User: How can a nanobody grip a surface where acidic side chains, which favor water, lie beside aromatic rings, which favor burial? The target is an RNA-binding protein from Alkalibacillus, possibly a single domain of it.

Target: MNEDLVKNFWHKFVQENPQLADENTPYTSWAFGSNEEQARELLDLVKSGDKTATCSLYRMYEVEDAPLPTEGEFNVITDWSGNPEAVTRTTDLDIIPFLAVPEDFAEKEGEGDKSYEYWHDAHVEFFTEELKSINEEFEDDLPVVCEQFELLYKE

Starting nanobody: EVKLVESGGGLVQPGGSLRLSCAASGFRSRLLIMGWYRQTPGKQRDLVADITLGGITNYGDSVKGRFTISRDNTKNTVYLQMNSLKPEDTAVYYCARHNFNTRIGNVYWGQGTQVTVSS

Here is the predicted structure of the unmutated complex.
Amino acid sequence: MNEDLVKNFWHKFVQENPQLADENTPYTSWAFGSNEEQARELLDLVKSGDKTATCSLYRMYEVEDAPLPTEGEFNVITDWSGNPEAVTRTTDLDIIPFLAVPEDFAEKEGEGDKSYEYWHDAHVEFFTEELKSINEEFEDDLPVVCEQFELLYKE
Amino acid sequence: EVKLVESGGGLVQPGGSLRLSCAASGFRSRLLIMGWYRQTPGKQRDLVADITLGGITNYGDSVKGRFTISRDNTKNTVYLQMNSLKPEDTAVYYCARHNFNTRIGNVYWGQGTQVTVSS
Repeated sequence: MNEDLVKNFWHKFVQENPQLADENTPYTSWAFGSNEEQARELLDLVKSGDKTATCSLYRMYEVEDAPLPTEGEFNVITDWSGNPEAVTRTTDLDIIPFLAVPEDFAEKEGEGDKSYEYWHDAHVEFFTEELKSINEEFEDDLPVVCEQFELLYKE
Repeated sequence: EVKLVESGGGLVQPGGSLRLSCAASGFRSRLLIMGWYRQTPGKQRDLVADITLGGITNYGDSVKGRFTISRDNTKNTVYLQMNSLKPEDTAVYYCARHNFNTRIGNVYWGQGTQVTVSS
């Protein structure tokens, strides 16, 4: 069901931007955050250009046995219900301890007042809840996957 | 393989009740967030309700107070109790499993079950 919506959105993107991709170019589809309100807020930040980076726990890639992102990958970003609204391309990837994430990366995530302090506190809370769901505790030296991306298309 | 099996849809009169069930199997990790979504023809898919592994619930504004989501973690099953049904609740209802962070794991959708509220 949602596959058809995302596939149609991808089709429209490639028709309008044939120099960037075609129908067979691989992409992944996902939503930011962990609930409807967060997904909406963060997607709107991407569409406005305020958000050009995202950070995820490396541990969760292990838990899900999921492939890491790679530079050049296309992403179809949806709201929490799977309705597509943007296409991005991953431009940079770094895996570093959470405590080592630089202030300029935190600013690129675009959250709140864009301060490191806001970003830090929001992510400690997010990661703590995520790790609690697998009976693990947050530690500030846990590896995080830091992605930067560019917005290619929005509706 | 991953499977979400929905049941409990059907035809009901306004003011009536239905209980939807969704049984999950084949997932490699725990079912951290499960939810119900609905879609009417020509419209986007809307959140009806979701529930975390720990039982924290969230509801769409139009169903708050009338619908109750619950889960049985021993059966990996999520339920939607729908009371005081209205014609505008008519839709295909989808069960979904979300990772806490969907960047990493895909959202998995059931095939949907039709709910029709009409006299």

Model: It has to cover the nonpolar patches while leaving charged groups either solvated or paired. Every structure and binding outcome here is a model's prediction, not a measurement. Residues are numbered sequentially along each chain, without an antibody scheme. Each step is compared with the incumbent, the best design so far.

User: What does I104L do?

Model: Ile104, in the binder's CDR3 loop, rests against target Ser56, Met60, Tyr61 and Glu64. With leucine, computed binding goes down, and the model cannot place the binder reliably. These side chains are isomers, so the position of the branch probably matters.

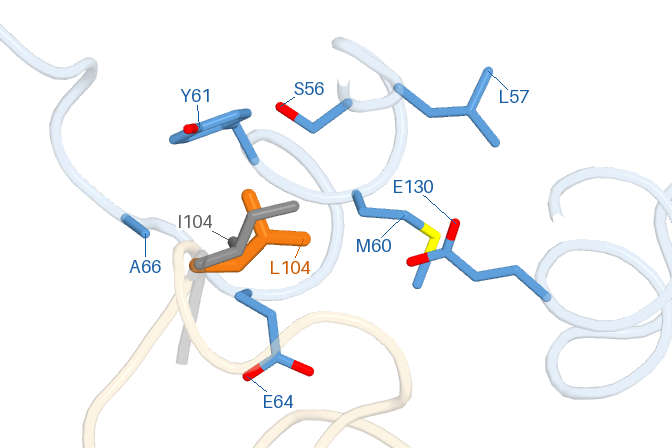
I104L beside target Met60, Tyr61 and Glu64, with the old side chain gray, the new one orange and target residues blue. The close-ups each come from a single predicted structure, whose polar contacts are dashed; the text counts only contacts that most of the models share.

User: And D50M/N99R?

Model: Asp50 in CDR2 grazes target Trp80, while Asn99 in CDR3 lies against target Glu64. The pair is far less likely to bind, by the model. No dependable structure emerges, so neither substitution can be singled out.

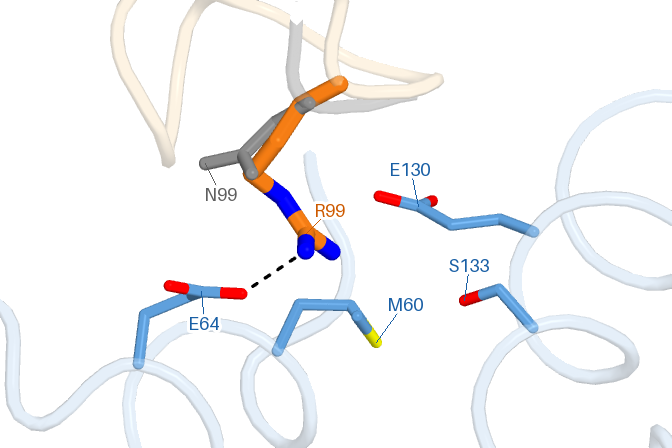
N99R near target Met60, Glu64 and Glu130.

User: How does N101I fare?

Model: CDR3's Asn101 contacts target Phe126. Computed binding falls, leaving the complex uncertain. An aromatic neighbor might seem to invite isoleucine, but the amide's polarity or shape may suit this spot better.

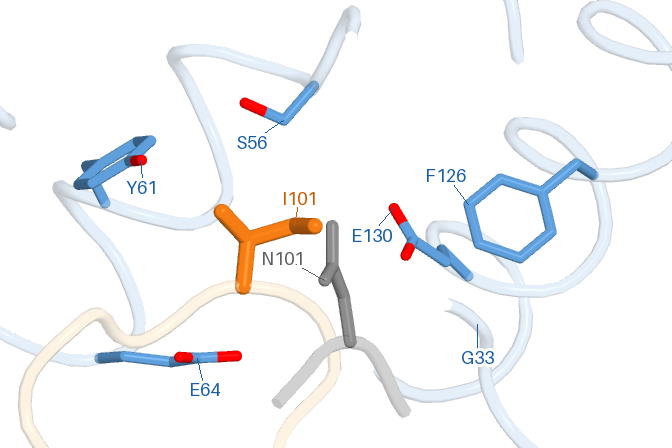
N101I among target Ser56, Tyr61 and Phe126.

User: What about D50W/R97Y/F100N?

Model: Binder Asp50 skims target Trp80. In CDR3, Arg97 forms a salt bridge with target Glu64, and Phe100 lies against target Ser34, Phe126, Glu129 and Glu130. Predicted binding drops sharply, with no trustworthy arrangement of the chains. Added bulk, a lost charge pair or a lost ring could each contribute.

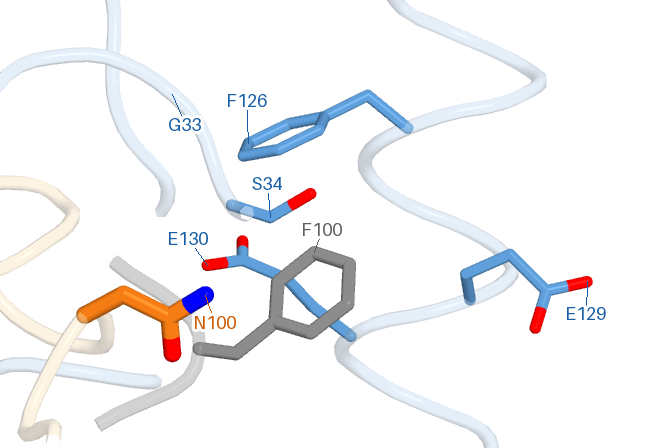
F100N beside target Ser34, Phe126, Glu129 and Glu130.

User: What happens with N99E/R103M?

Model: Binder Asn99 touches target Glu64. CDR3's Arg103 leans on target Trp30 and Pro69 and pairs with Glu147. The model finds binding less likely and the placement unclear. Both substitutions make the loop more negative, plausibly a liability against an acidic surface.

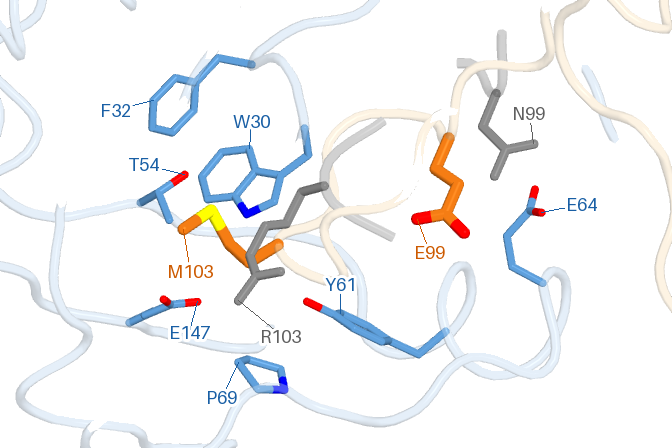
R103M and N99E with target Trp30, Glu64, Pro69 and Glu147.

User: And F100N/R103W/I104W?

Model: On the target, these CDR3 residues meet the Phe126 helix, the Trp30 and Glu147 patch, and the Met60 helix, respectively. Computed binding goes far down. Without a reliable complex, crowding by adjacent tryptophans and loss of the salt bridge are only possibilities.

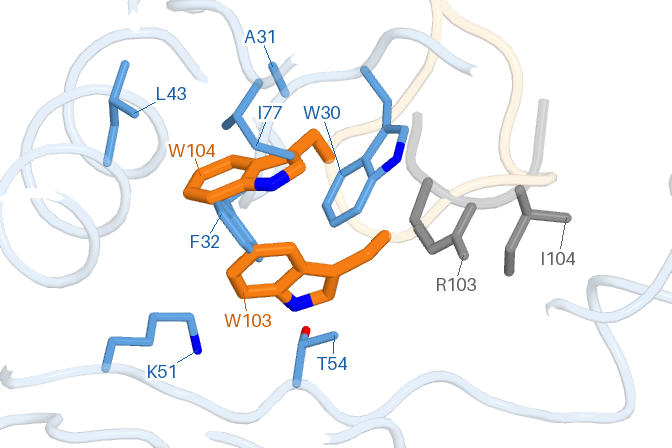
R103W and I104W, laid onto the earlier design's pose, near target Trp30, Ala31 and Phe32.

User: What comes of S29K/N99R/I104L?

Model: Ser29 in CDR1 hydrogen-bonds to target Glu64, which binder Asn99 and Ile104 also touch. This variant is less likely to bind, by the model, and its position is unresolved. The added positive charges evidently do not rescue a design carrying I104L.

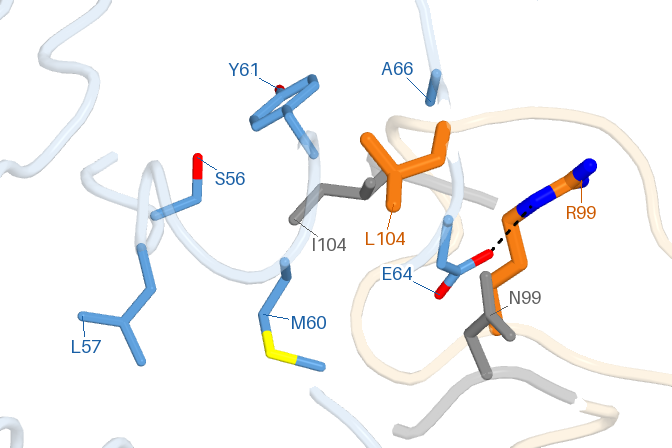
I104L and N99R near target Met60, Tyr61 and Glu64.

User: What about D50I alone?

Model: Binder Asp50 sits at the edge of target Trp80. Predicted binding declines, and no clear complex forms. So faint a contact explains little, though every nonpolar replacement here belongs to a losing variant.

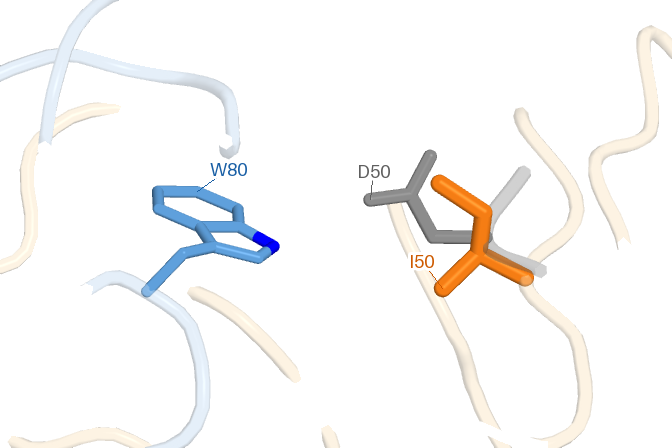
D50I next to target Trp80.

User: And I104V?

Model: Binder Ile104 contacts target Ser56, Met60, Tyr61 and Glu64. Computed binding goes up greatly, and this variant becomes the incumbent. Val104 keeps those contacts except Ser56, and binder His98 gains a hydrogen bond to the target's Trp80 backbone. Valine is smaller and, unlike leucine, retains the branch beside the backbone, which may let the loop seat better.

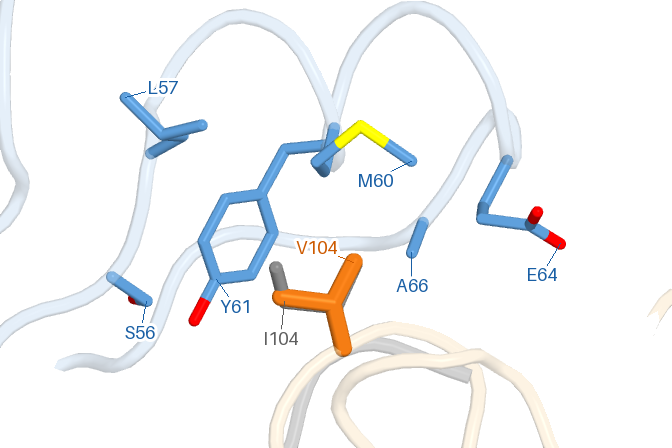
I104V facing target Ser56, Met60, Tyr61 and Glu64.

User: What does R30T/N99R/N106F do on that background?

Model: CDR1's Arg30 hydrogen-bonds to the backbone of target Ser133, binder Asn99 meets target Glu64, and CDR3's Asn106 brushes target Ser29. Modelled binding falls steeply. Binder Arg99 gains a salt bridge to Glu64 and Phe106 reaches target Thr28, but Thr30 hardly meets Ser133, and framework Tyr37 stops leaning on target Trp80. The new contacts apparently cannot offset the disruption.

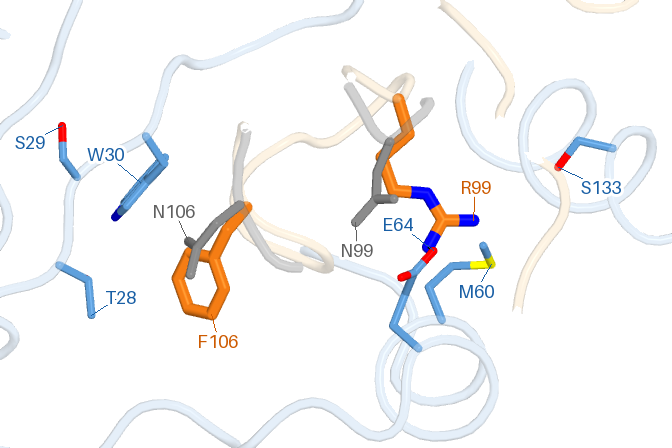
N99R and N106F with target Thr28, Ser29 and Glu64.

User: How about R28T/T102G?

Model: CDR1's Arg28 forms a salt bridge with target Asp65. CDR3's Thr102 hydrogen-bonds to the target's Ala31 backbone and touches Trp80. Computed binding rises, so both substitutions carry forward.

Binder Thr28 has no lasting contact, and binder Ile33 and Asp50 lose interactions with Trp80. However, Gly102 and Arg103 now make backbone-to-backbone hydrogen bonds with target Gly33 and Ala31, respectively. Glycine may let the main chains approach, though neither substitution is isolated.

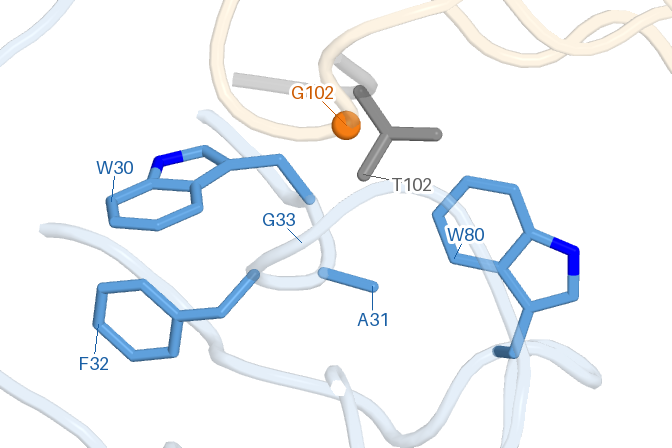
T102G beside target Ala31, Gly33 and Trp80.

User: What about F100R?

Model: Binder Phe100 spans target Ser34, Phe126, Glu129 and Glu130. The prediction is essentially unchanged, and the incumbent stays. Arg100 touches only Glu130. Positive charge near the glutamates may compensate for the ring, although no salt bridge appears.

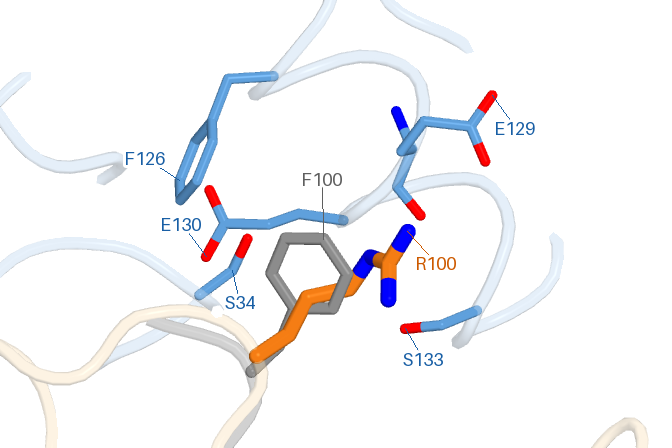
F100R near target Phe126, Glu129 and Glu130.

User: And N99V?

Model: Binder Asn99 lies against target Glu64. Valine makes binding far less likely, by the model. It still touches Glu64, and binder Ser29, Ile33 and Leu47 gain contacts. But Gly102 loses its bond to target Gly33, Phe100 leaves target Phe126, and framework Tyr94 leaves target Met1. A branched side chain here may distort CDR3.

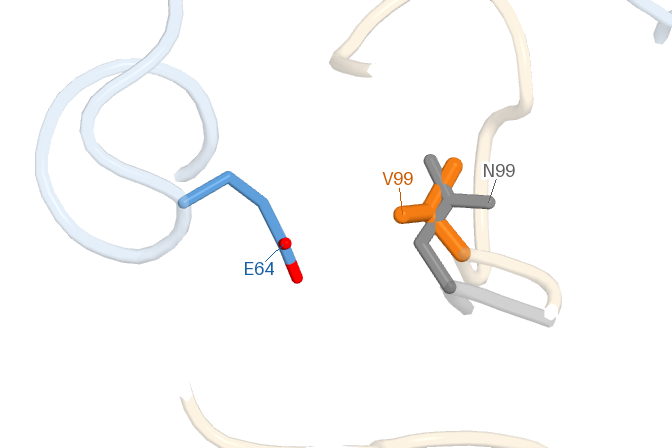
N99V beside target Glu64.

User: What happens with N99G/G102T/N106G?

Model: In CDR3, Asn99 touches target Glu64, Gly102 bonds to target Gly33, and Asn106 has no consistent partner. Computed binding goes up, making this the incumbent.

Gly99 only grazes target Glu64 and Trp80, and Gly106 remains unengaged. Restored Thr102 regains its contacts with target Ala31 and Trp80, while Arg103 loses its Ala31 bond and Tyr94 its Met1 contact. Binder Asn101 now hydrogen-bonds to target Ser56, and CDR1's Ser29 and Ile33 settle against Glu64 and Trp80. The glycines may help their neighbors fit, but the credit belongs to the combination.

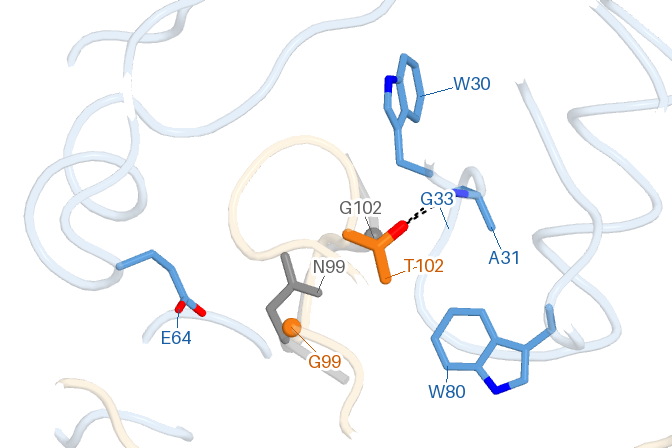
G102T and N99G with target Ala31, Glu64 and Trp80.

User: How does R30S/F100L/T102G compare?

Model: Binder Arg30 bonds to target Ser133, Phe100 covers the target's Phe126 helix, and Thr102 meets target Ala31 and Trp80. Predicted binding holds about level, so nothing carries forward. Ser30 disengages, Leu100 touches target Met60 and Glu130, and the backbone bonds to target Gly33 and Ala31 return. These may balance the losses, which include contacts with target Met1 and Asn2.

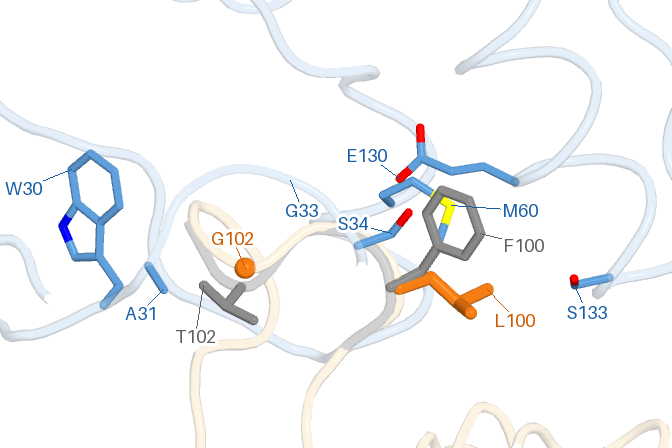
F100L and T102G near target Ala31, Gly33, Met60 and Glu130.

User: And T102Q/R103K/V104I?

Model: Binder Thr102 meets target Ala31 and Trp80. Arg103 touches target Trp30 and Pro69 and pairs with Glu73 and Glu147, while Val104 rests on target Met60, Tyr61 and Glu64. Computed binding goes down.

Gln102 adds contacts, and Lys103 bonds to Tyr61 but gives up Glu73 and Pro69. Ile104 keeps valine's partners. Binder His98 loses its Trp80 hydrogen bond, and Asn101 trades target Ser56 for Glu130. Undoing I104V is a plausible cause, though the other substitutions may contribute.

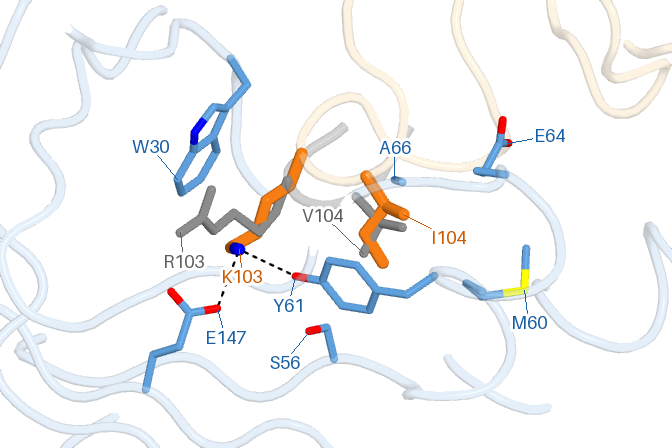
R103K and V104I with target Trp30, Met60, Tyr61 and Glu147.

User: What does G105H do?

Model: Gly105 in CDR3 scarcely reaches target Glu64. The model predicts a large fall in binding. His105 presses against Glu64, and despite some gains elsewhere, binder Ser29 loses its packing there, Thr102 leaves target Trp80, and Val107 loses its backbone bond to target Met1. A side chain here may push the loop out of position.

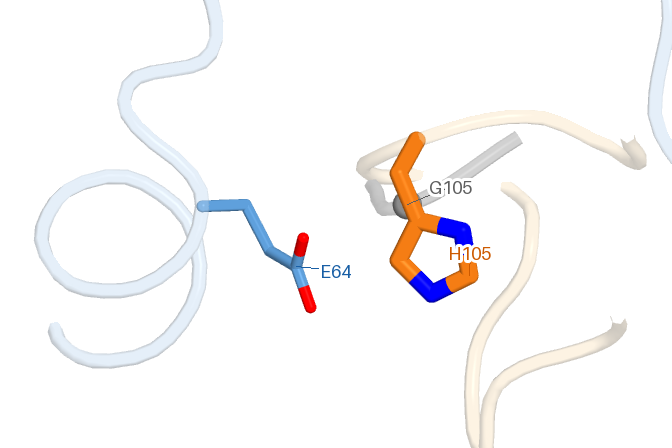
G105H next to target Glu64.

User: And G99M/G105Y?

Model: Both binder glycines lightly contact target Glu64, and Gly99 also skims Trp80. Binding becomes far less likely, by the model, with no credible placement. Crowding or lost backbone freedom would fit the other variants at these positions.

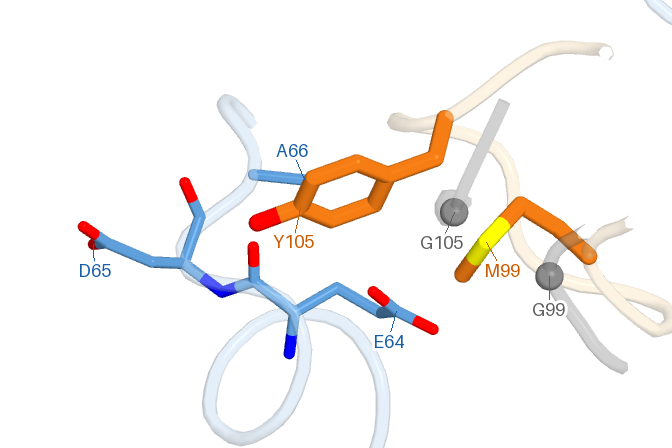
G105Y and G99M, laid onto the earlier design's pose, near target Glu64, Asp65 and Ala66.

User: Which design ranks highest overall?

Model: The incumbent from the N99G/G102T/N106G step does. It differs from the start by R28T/N99G/I104V/N106G, with far higher computed binding and a confidently predicted interface.

Best design: EVKLVESGGGLVQPGGSLRLSCAASGFTSRLLIMGWYRQTPGKQRDLVADITLGGITNYGDSVKGRFTISRDNTKNTVYLQMNSLKPEDTAVYYCARHGFNTRVGGVYWGQGTQVTVSS

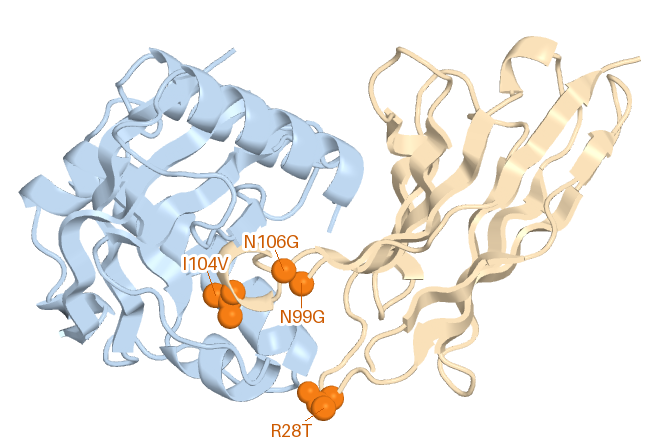
The whole final complex, with the target pale blue, the binder pale orange and side chains that differ from the start as orange spheres.

User: What does this target want from a binder?

Model: The predictions favor a closely fitted CDR3. The clearest preference is at binder position 104, where valine beats isoleucine, which beats leucine, against target Met60, Tyr61 and Glu64. Glycine is favored at 105 and probably at 99, while Gly106 and Thr28 are supported only in combinations.

The favored design also pairs up the target's polar groups: binder Arg97 and Ser29 with Glu64, Arg103 with Glu73 and Glu147, and Asn101 with Ser56. Binder Ile33, Tyr37, Asp50, His98 and Thr102 surround target Trp80, and framework Arg45 and Trp109 hold the target's N-terminus, though most of these are never varied. There is latitude at 100, where arginine matches phenylalanine and leucine passes in combination, and at 102, where threonine and glycine each reach the target backbone.

The predictions argue against bulky or branched residues at 99, rings at 105, and nonpolar replacements for Asp50 or Asn101. More tentatively, they disfavor a more acidic CDR3. An added contact is best judged by what happens to the rest of the loop.